An arginine on a helix, close to an aspartate in a neighbouring loop, marks one edge of this site on procollagen-lysine,2-oxoglutarate 5-dioxygenase 1, an enzyme that hydroxylates lysines in collagen.

Target sequence: GKTPVVWILPLWLRDNLLVLTVATKETEGFRRFKRSAQFFNYKIQALGLGEDWNVEKGTSAGGGQKVRLLKKALEKHADKEDLVILFTDSYDVLFASGPRELLKKFRQARSQVVFSAEELIYPDRRLEAKYPVVSDGKRFLGSGGFIGYAPNLSKLVAEWEGQDSDSDQLFYTKIFLDPEKREQINITLDHRCRIFQNLDGALGLPE

Starting design, a 71-residue minibinder: MKVKRRYRFYYGGKRVDVAVYEDDDIVLRVYDENDKELFRLYFKGTYLMVDRDGSDLIFDILEEALMRIKE

Here is the predicted structure of the unmutated complex.
């Protein structure tokens, strides 16, 4: 008889992708995100469970908390040169394919950090003229999802000195728009939605 | 472009037709009870971000469609 074939998941796949998200409580959106992740065989780590949003001063809606939490989480991963980290919002995100397809698309981008791209500039319209012109696709950085090698993401978030209430998207945008920092960290945008897709670009209406 | 697989299901009285193309593009078409197309979705990404305002139906339909594609 033949030796049994054992399908061993390559160790580098198990140890080479870490999916991080921020959720401070169990919402319906977060439960849906977790179901989607489980269905497509992603292991996720939620940051921020149990944190208060400074209840005495009302709810902080700023994305800066996400940067602080990511910065803290990356402390133990900063020199793991082969580790790929996917960082996403949690409450309005679904997966559409598994980790192998994700990593394949990321590697095909041939950059160390890839951010989602958006059709509309936000939050500071005055920065529009600083963006490189693109011939096709979405032009502007979105912070709702990005993927990169751990050392590069660690360098990126090391520049964070803001408050939890400050805009995460503006922080990442300003770094992207600095040509020297963009090159040093090696950041590109997912202009053609090969990895990240916002439904605004996916929705069609019949006429 | 060639359709690789097709699926049909119903959600809340609406008919959902799913076409998965050779290049892994996916198109969902959603119809009301009178077969009028209400909207369609086009995607290819590893994950999707959705404008959550008024989007619970779209999320529910998309989640169901993605699960059926993997059956």
């Amino acid at each position: 008889g033949k030796t049994p074939v054992v399908w061993i998941l390559p160790l580098w796949l198990r140890d080479n992708l870490l999916v991080l998200t921020v959720a401070t409580k169990e919402t319906e959106g977060f439960r849906r995100f977790k179901r989607s992740a489980q269905f497509f065989n992603y292991k996720i780590q939620a940051l921020g469970l149990g944190e208060d949003w400074n209840v005495e001063k009302g709810t902080s809606a700023g994305g800066g908390q996400k940067v602080r939490l990511l910065k803290k989480a990356l402390e133990k991963h900063a020199d793991k040169e082969d580790l790929v980290i996917l960082f996403t919002d949690s409450y309005d995100v679904l997966f559409a394919s598994g980790p192998r397809e994700l990593l394949k698309k990321f590697r095909q981008a041939r950059s160390q950090v890839v951010f989602s791209a958006e059709e509309l500039i936000y939050p500071d319209r005055r920065l529009e003229a600083k963006y490189p012109v693109v011939s096709d696709g979405k032009r502007f950085l979105g912070s709702g999802g990005f993927i990169g090698y751990a050392p590069n993401l660690s360098k990126l978030v090391a520049e964070w000195e803001g408050q939890d209430s400050d805009s995460d998207q503006l922080f990442y945008t300003k770094i992207f728009l600095d040509p020297e920092k963009r090159e040093q960290i090696n950041i590109t945008l997912d202009h053609r939605c090969r990895i990240f897709q916002n439904l605004d670009g996916a929705l069609g209406l019949p006429e | 472009m060639k359709v690789k697989r097709r699926y049909r299901f119903y959600y809340g009285g609406k008919r959902v037709d799913v076409a998965v193309y050779e290049d892994d593009d996916i198109v969902l078409r959603v119809y009301d009870e009178n077969d009028k197309e209400l909207f369609r979705l086009y995607f290819k990404g590893t994950y999707l971000m959705v404008d959550r305002d008024g989007s619970d139906l779209i999320f529910d339909i998309l989640e169901e469609a993605l699960m059926r594609i993997k059956e």

All structures were predicted, and each effect came from comparing computed interfaces rather than from measurement. The starting design, the first lead, paired its fourth strand with the target's C-terminal loop and ran its fifth between target segments D92–S97 and I195–L199. Its helix faced target R32, R35, F39 and F40. Every swap was made in the binder.

## Mutant 1: M49Q

Where M49Q was made, predicted affinity was preserved. Methionine had rested against target G144, whereas glutamine hydrogen-bonded to target D89 and D92. Both kept the backbone bonds to target Q197 and L199, which may have mattered more than the side chain. The lead was unchanged.

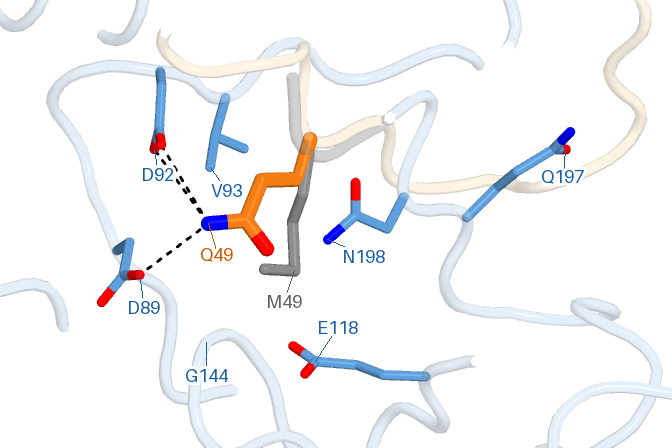
M49Q near target D89, D92 and G144, with the old side chain gray, the new one orange and target residues blue. In every panel, a dashed line is a polar contact in that particular model; only those that persist from model to model count as bonds in the text.

## Mutant 2: K44Y

The modeled swap K44Y appeared to leave binding unaffected. This loop residue kept its backbone hydrogen bond to target Q197, and the ring added contact with the same residue, to no evident benefit. It was not retained.

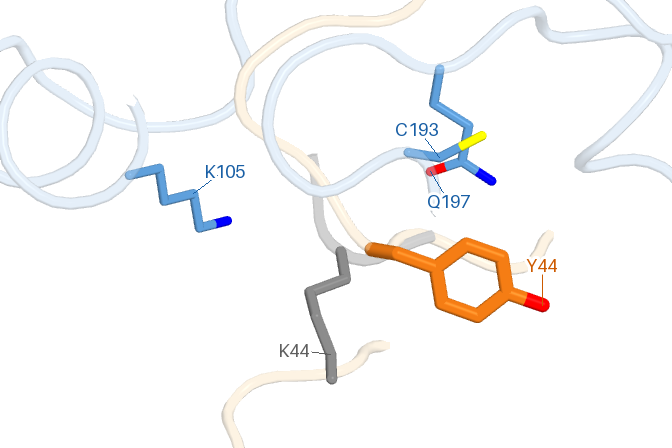
K44Y with target K105, C193 and Q197.

## Mutant 3: K70E

For K70E, the model expected binding to hold. Near the helix end, glutamate lay against target F39 and F40 as lysine had, suggesting that these rings used the side chain's hydrocarbon portion regardless of charge. The lead kept lysine.

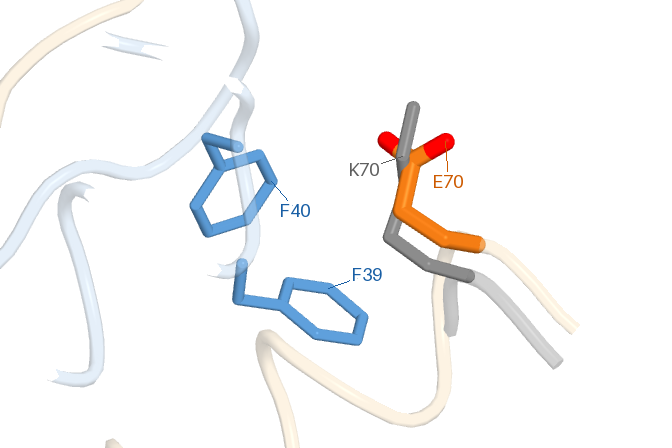
K70E with target F39 and F40.

## Mutant 4: L38I/F39N/F43R

Bearing L38I/F39N/F43R, the binder was predicted to bind less strongly. On the fourth strand, I38 lost a marginal contact, and N39 only grazed target L203, which phenylalanine had covered. R43 reached target A96, but binder R40 lost its backbone bond to target G204. Losing the hydrophobic ring plausibly loosened this strand, although no swap was isolated. The set was discarded.

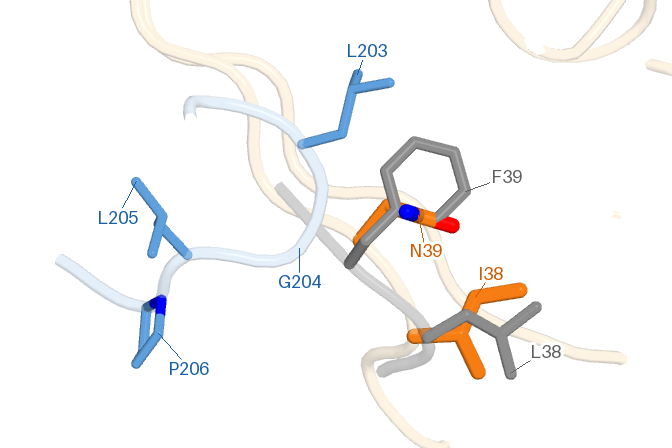
F39N and L38I with target L203, G204, L205 and P206.

## Mutant 5: L41I/Y42R/M49P

The L41I/Y42R/M49P mutant was predicted to bind far more weakly than the current lead, and was dropped. It could not be placed reliably. Binder L41 had touched target L203, while Y42 and M49 had made backbone bonds to the target. Proline lacks the amide hydrogen needed for strand pairing, making it a likely but unproven cause.

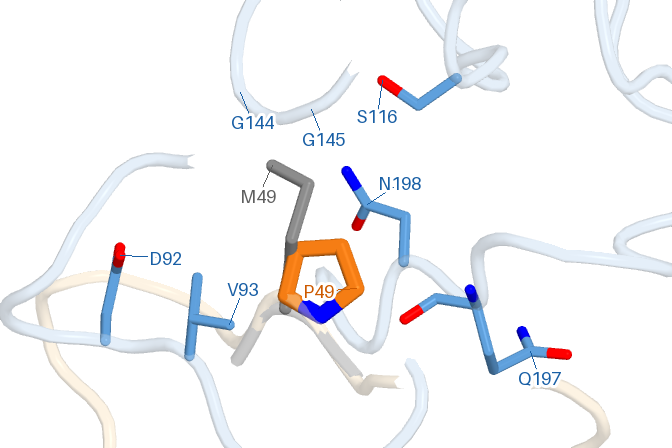
M49P with target G144, Q197 and N198.

## Mutant 6: D60N

Where D60N was made, predicted affinity climbed, and this mutant became the lead. On the helix, a salt bridge to target R32 became a neutral hydrogen bond. Binder I58 gained contact with target L199, and binder E63 with target L94. The fifth strand also sat differently, with binder L48 taking over Y47's hydrophobic pocket. The gain may have reflected this resettling more than the bond itself.

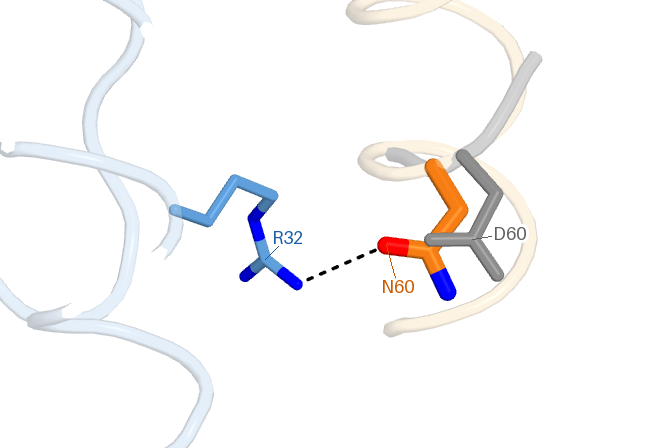
D60N with target R32.

## Mutant 7: R40M/L41Y/T46I/M67H

The modeled combination R40M/L41Y/T46I/M67H appeared to impair binding and was set aside. M40 and H67 preserved their predecessors' contacts, while Y41 kept target L203 but lost A202. Threonine 46 had hydrogen-bonded to the backbone of target R194, which isoleucine's side chain cannot do. Binder N60 also lost its bond to target R32, so the cost could not be assigned to one swap.

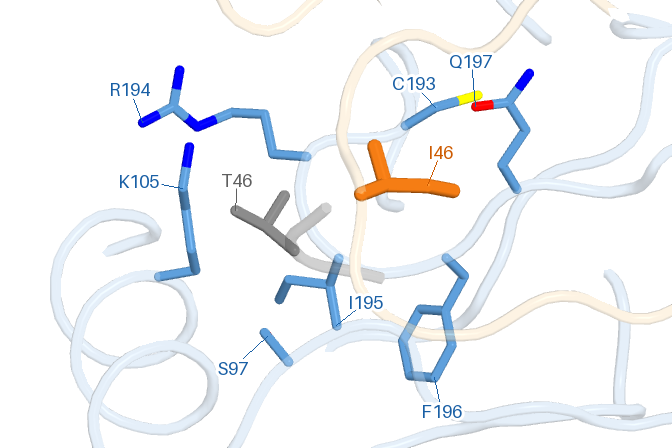
T46I with target S97, K105, R194 and I195.

## Mutant 8: L48H

For L48H, the model expected binding to fall, and leucine stayed. In the current lead it filled the pocket of target L86, V93, F95 and F196. Histidine left this pocket and made a backbone bond to target L94 instead. Its polar ring probably suited the hydrophobic surroundings poorly.

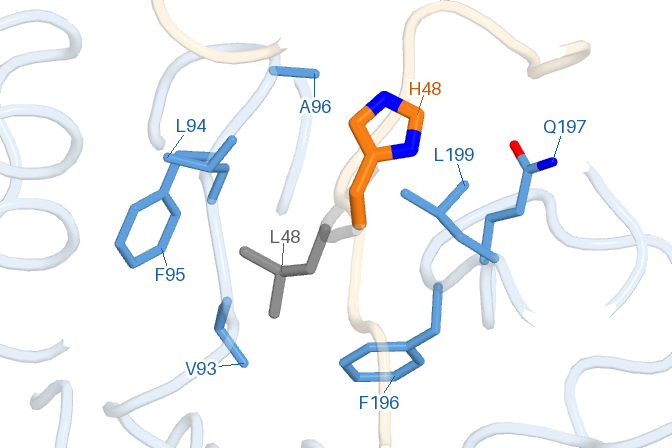
L48H with target V93, L94, F95 and F196.

## Mutant 9: T46G

Bearing T46G, the binder was predicted to bind less strongly. Glycine made a backbone bond to target A96 but gave up threonine's contact with target E101 and hydrogen bond to R194. This loop position seemed to benefit from a polar side chain, and the swap was rejected.

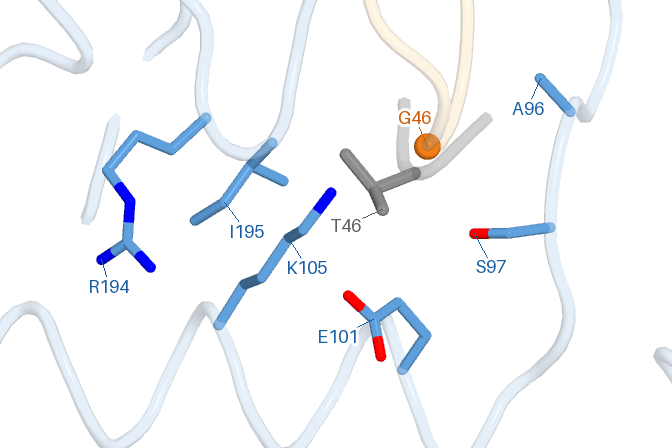
T46G with target A96, E101 and R194.

## Mutant 10: L48V

The L48V mutant's predicted binding was on par with the current lead, which stood. Like histidine, valine left the pocket and bonded to the backbone of target L94, but it also lay against target L199. Leaving the pocket was therefore not costly in itself; remaining hydrophobic seemed to matter more.

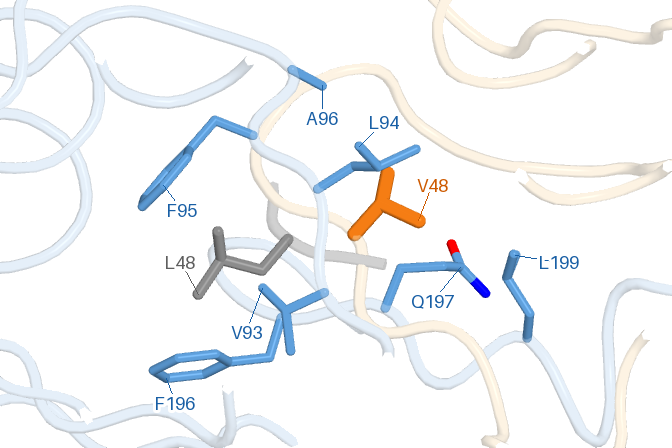
L48V with target L94, F196 and L199.

## Mutant 11: T46D/Y47V/F59K

Where T46D/Y47V/F59K was made, predicted affinity climbed, giving a new lead. D46 formed a salt bridge with target K105 and a hydrogen bond to S97, despite the nearby negative charge of target E101. V47, a good strand former, occupied the pocket at target F95, L102 and F196, while binder L48 lay against target L199. On the helix, K59 exchanged phenylalanine's hydrophobic contacts for a salt bridge with target D92, although it sat near R32. The individual contributions were not separated.

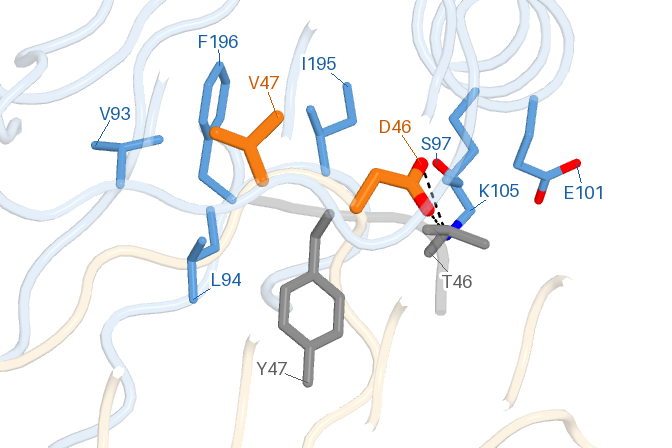
Y47V and T46D with target S97, E101, K105 and F196.

## Mutant 12: L62Y

The modeled swap L62Y appeared to impair binding and was not kept. Tyrosine retained leucine's contact with target L94, reached A96 and hydrogen-bonded to the F95 backbone. However, binder D56 lost its salt bridge to target R32, and binder M49 lost side-chain contact with target Q197 and N198. The larger ring may have displaced neighbouring parts of the interface.

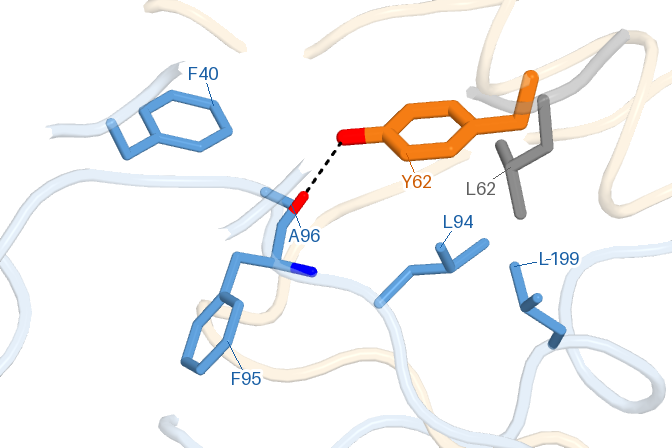
L62Y with target L94, F95 and A96.

## Mutant 13: M49F

For M49F, the model expected binding to hold, and the lead remained. Phenylalanine reached beyond methionine to target V93, S116 and G145, with the same backbone bonds. As with glutamine, the position appeared tolerant provided strand pairing survived.

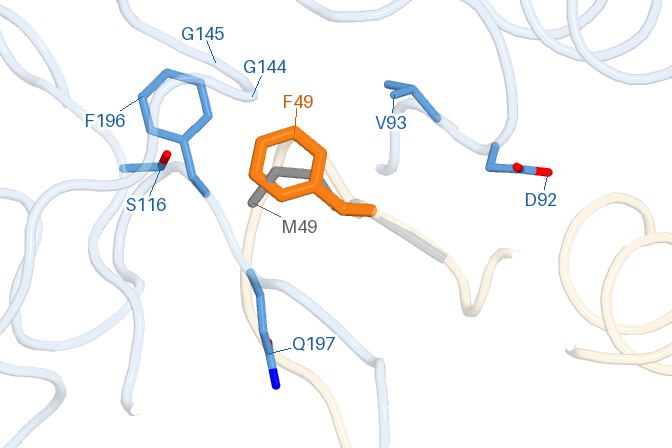
M49F with target V93, S116, G144 and G145.

## Mutant 14: M49Q/R52K/G54M/M67K

Bearing M49Q/R52K/G54M/M67K, the binder was predicted to bind more strongly and became the lead. Q49 kept its backbone bonds, K52 lost a faint contact with target D92, M54 brushed target L199 and L203, and K67 replaced methionine against target F39. Binder V50 gained contact with target D92 and L94. These small changes did not clearly explain the gain, and M49Q alone had been neutral in the starting design.

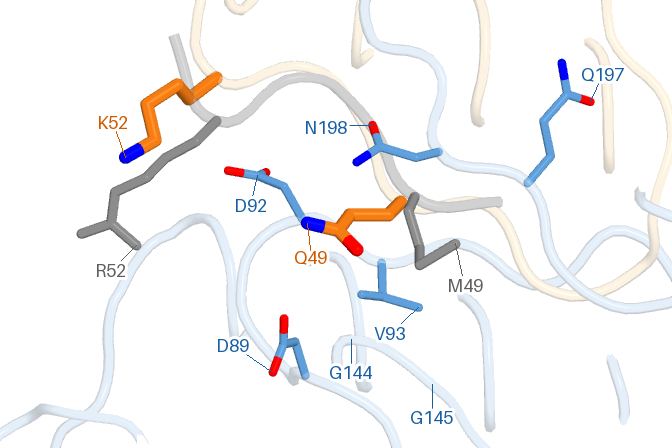
M49Q and R52K with target D92, Q197 and N198.

## Mutant 15: F43W/V47L/D56S/K59E

The F43W/V47L/D56S/K59E mutant was predicted to bind far more weakly than the current lead, and was discarded. W43 remained peripheral, S56 lost a slight contact with target R32, and L47 reached further into the pocket, to target L86 and T88. E59 formed a salt bridge with target R32 in place of lysine's with D92. That exchange or crowding in the pocket may have contributed, but the contacts did not account for so large a loss.

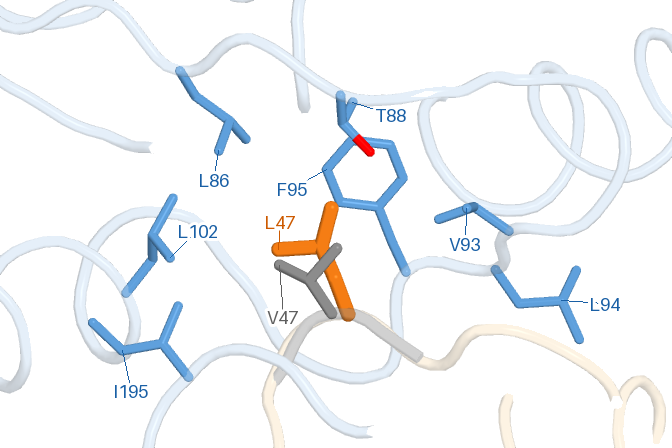
V47L with target L86, T88, V93 and F95.

## Mutant 16: L48S

Where L48S was made, predicted affinity dropped sharply, and no dependable complex emerged. Leucine, which stayed, had bonded to the backbone of target L94 and lain against L199. Together with the histidine and valine results, this suggested a need for a hydrophobic side chain in mid-strand.

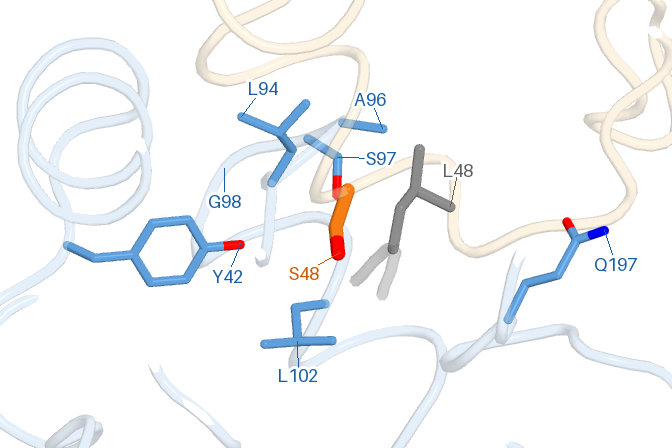
L48S laid onto the earlier design's pose, with target L94, A96 and Q197.

## Mutant 17: K44Q/V50D/E63D/L66I

The modeled combination K44Q/V50D/E63D/L66I appeared to impair binding severely, left the binder's position uncertain and was rejected. In the lead, K44 touched target C193, V50 and L66 flanked target L94, and E63 formed salt bridges with target R32 and R35. V50D could have placed like charge against target D92, and the shorter D63 might have missed the arginines, but neither was tested alone.

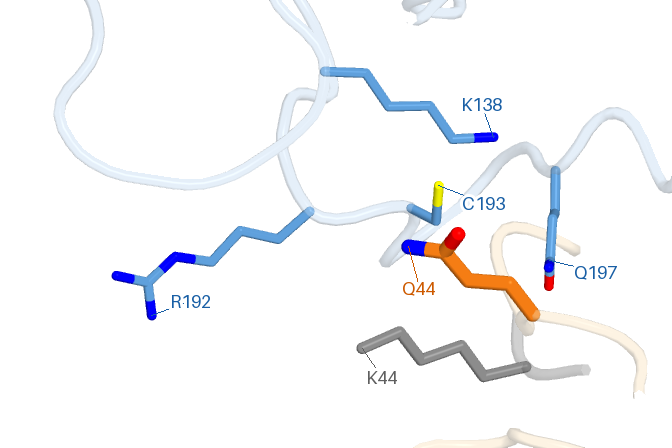
K44Q laid onto the earlier design's pose, with target C193 and Q197.

## Resulting design and site preferences

The best design was mutant 14, carrying T46D/Y47V/M49Q/R52K/G54M/F59K/D60N/M67K. It had a confidently modeled interface and was predicted to bind far better than the start.

Final sequence: MKVKRRYRFYYGGKRVDVAVYEDDDIVLRVYDENDKELFRLYFKGDVLQVDKDMSDLIKNILEEALKRIKE

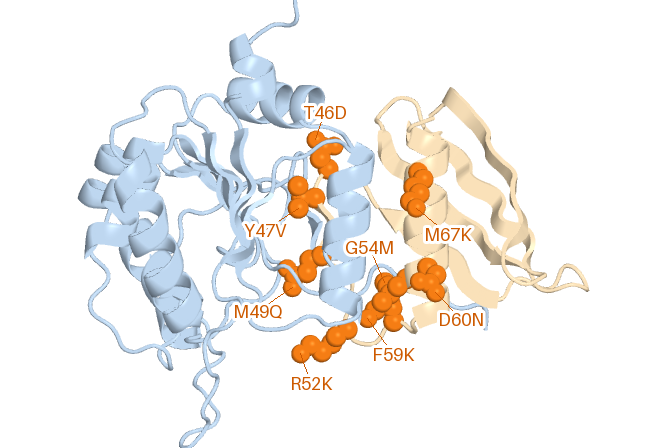
The final complex, with the target pale blue, the binder pale orange and side chains differing from the start as orange spheres.

The predictions favored a binder whose residues 46–50 paired through their backbone with both flanking target segments. Binder position 46 suited a polar group, with aspartate facing target K105 and S97. Position 47 suited valine against target F95 and F196, and position 48 a hydrophobic residue such as leucine or valine. Binder F39 and L41 covered target L203, while V50, L62 and L66 surrounded target L94. The favored helix presented K59 to target D92, neutral N60 to target R32, and E63 to target R32 and R35. Binder positions 44, 49 and 70 tolerated the single swaps tried.

The predictions disfavored polar residues at binder position 48, glycine at 46 and tyrosine at 62. Proline at 49, asparagine at 39 and acidic residues at 50 or 59 were also suspect, although each was tried only alongside other swaps.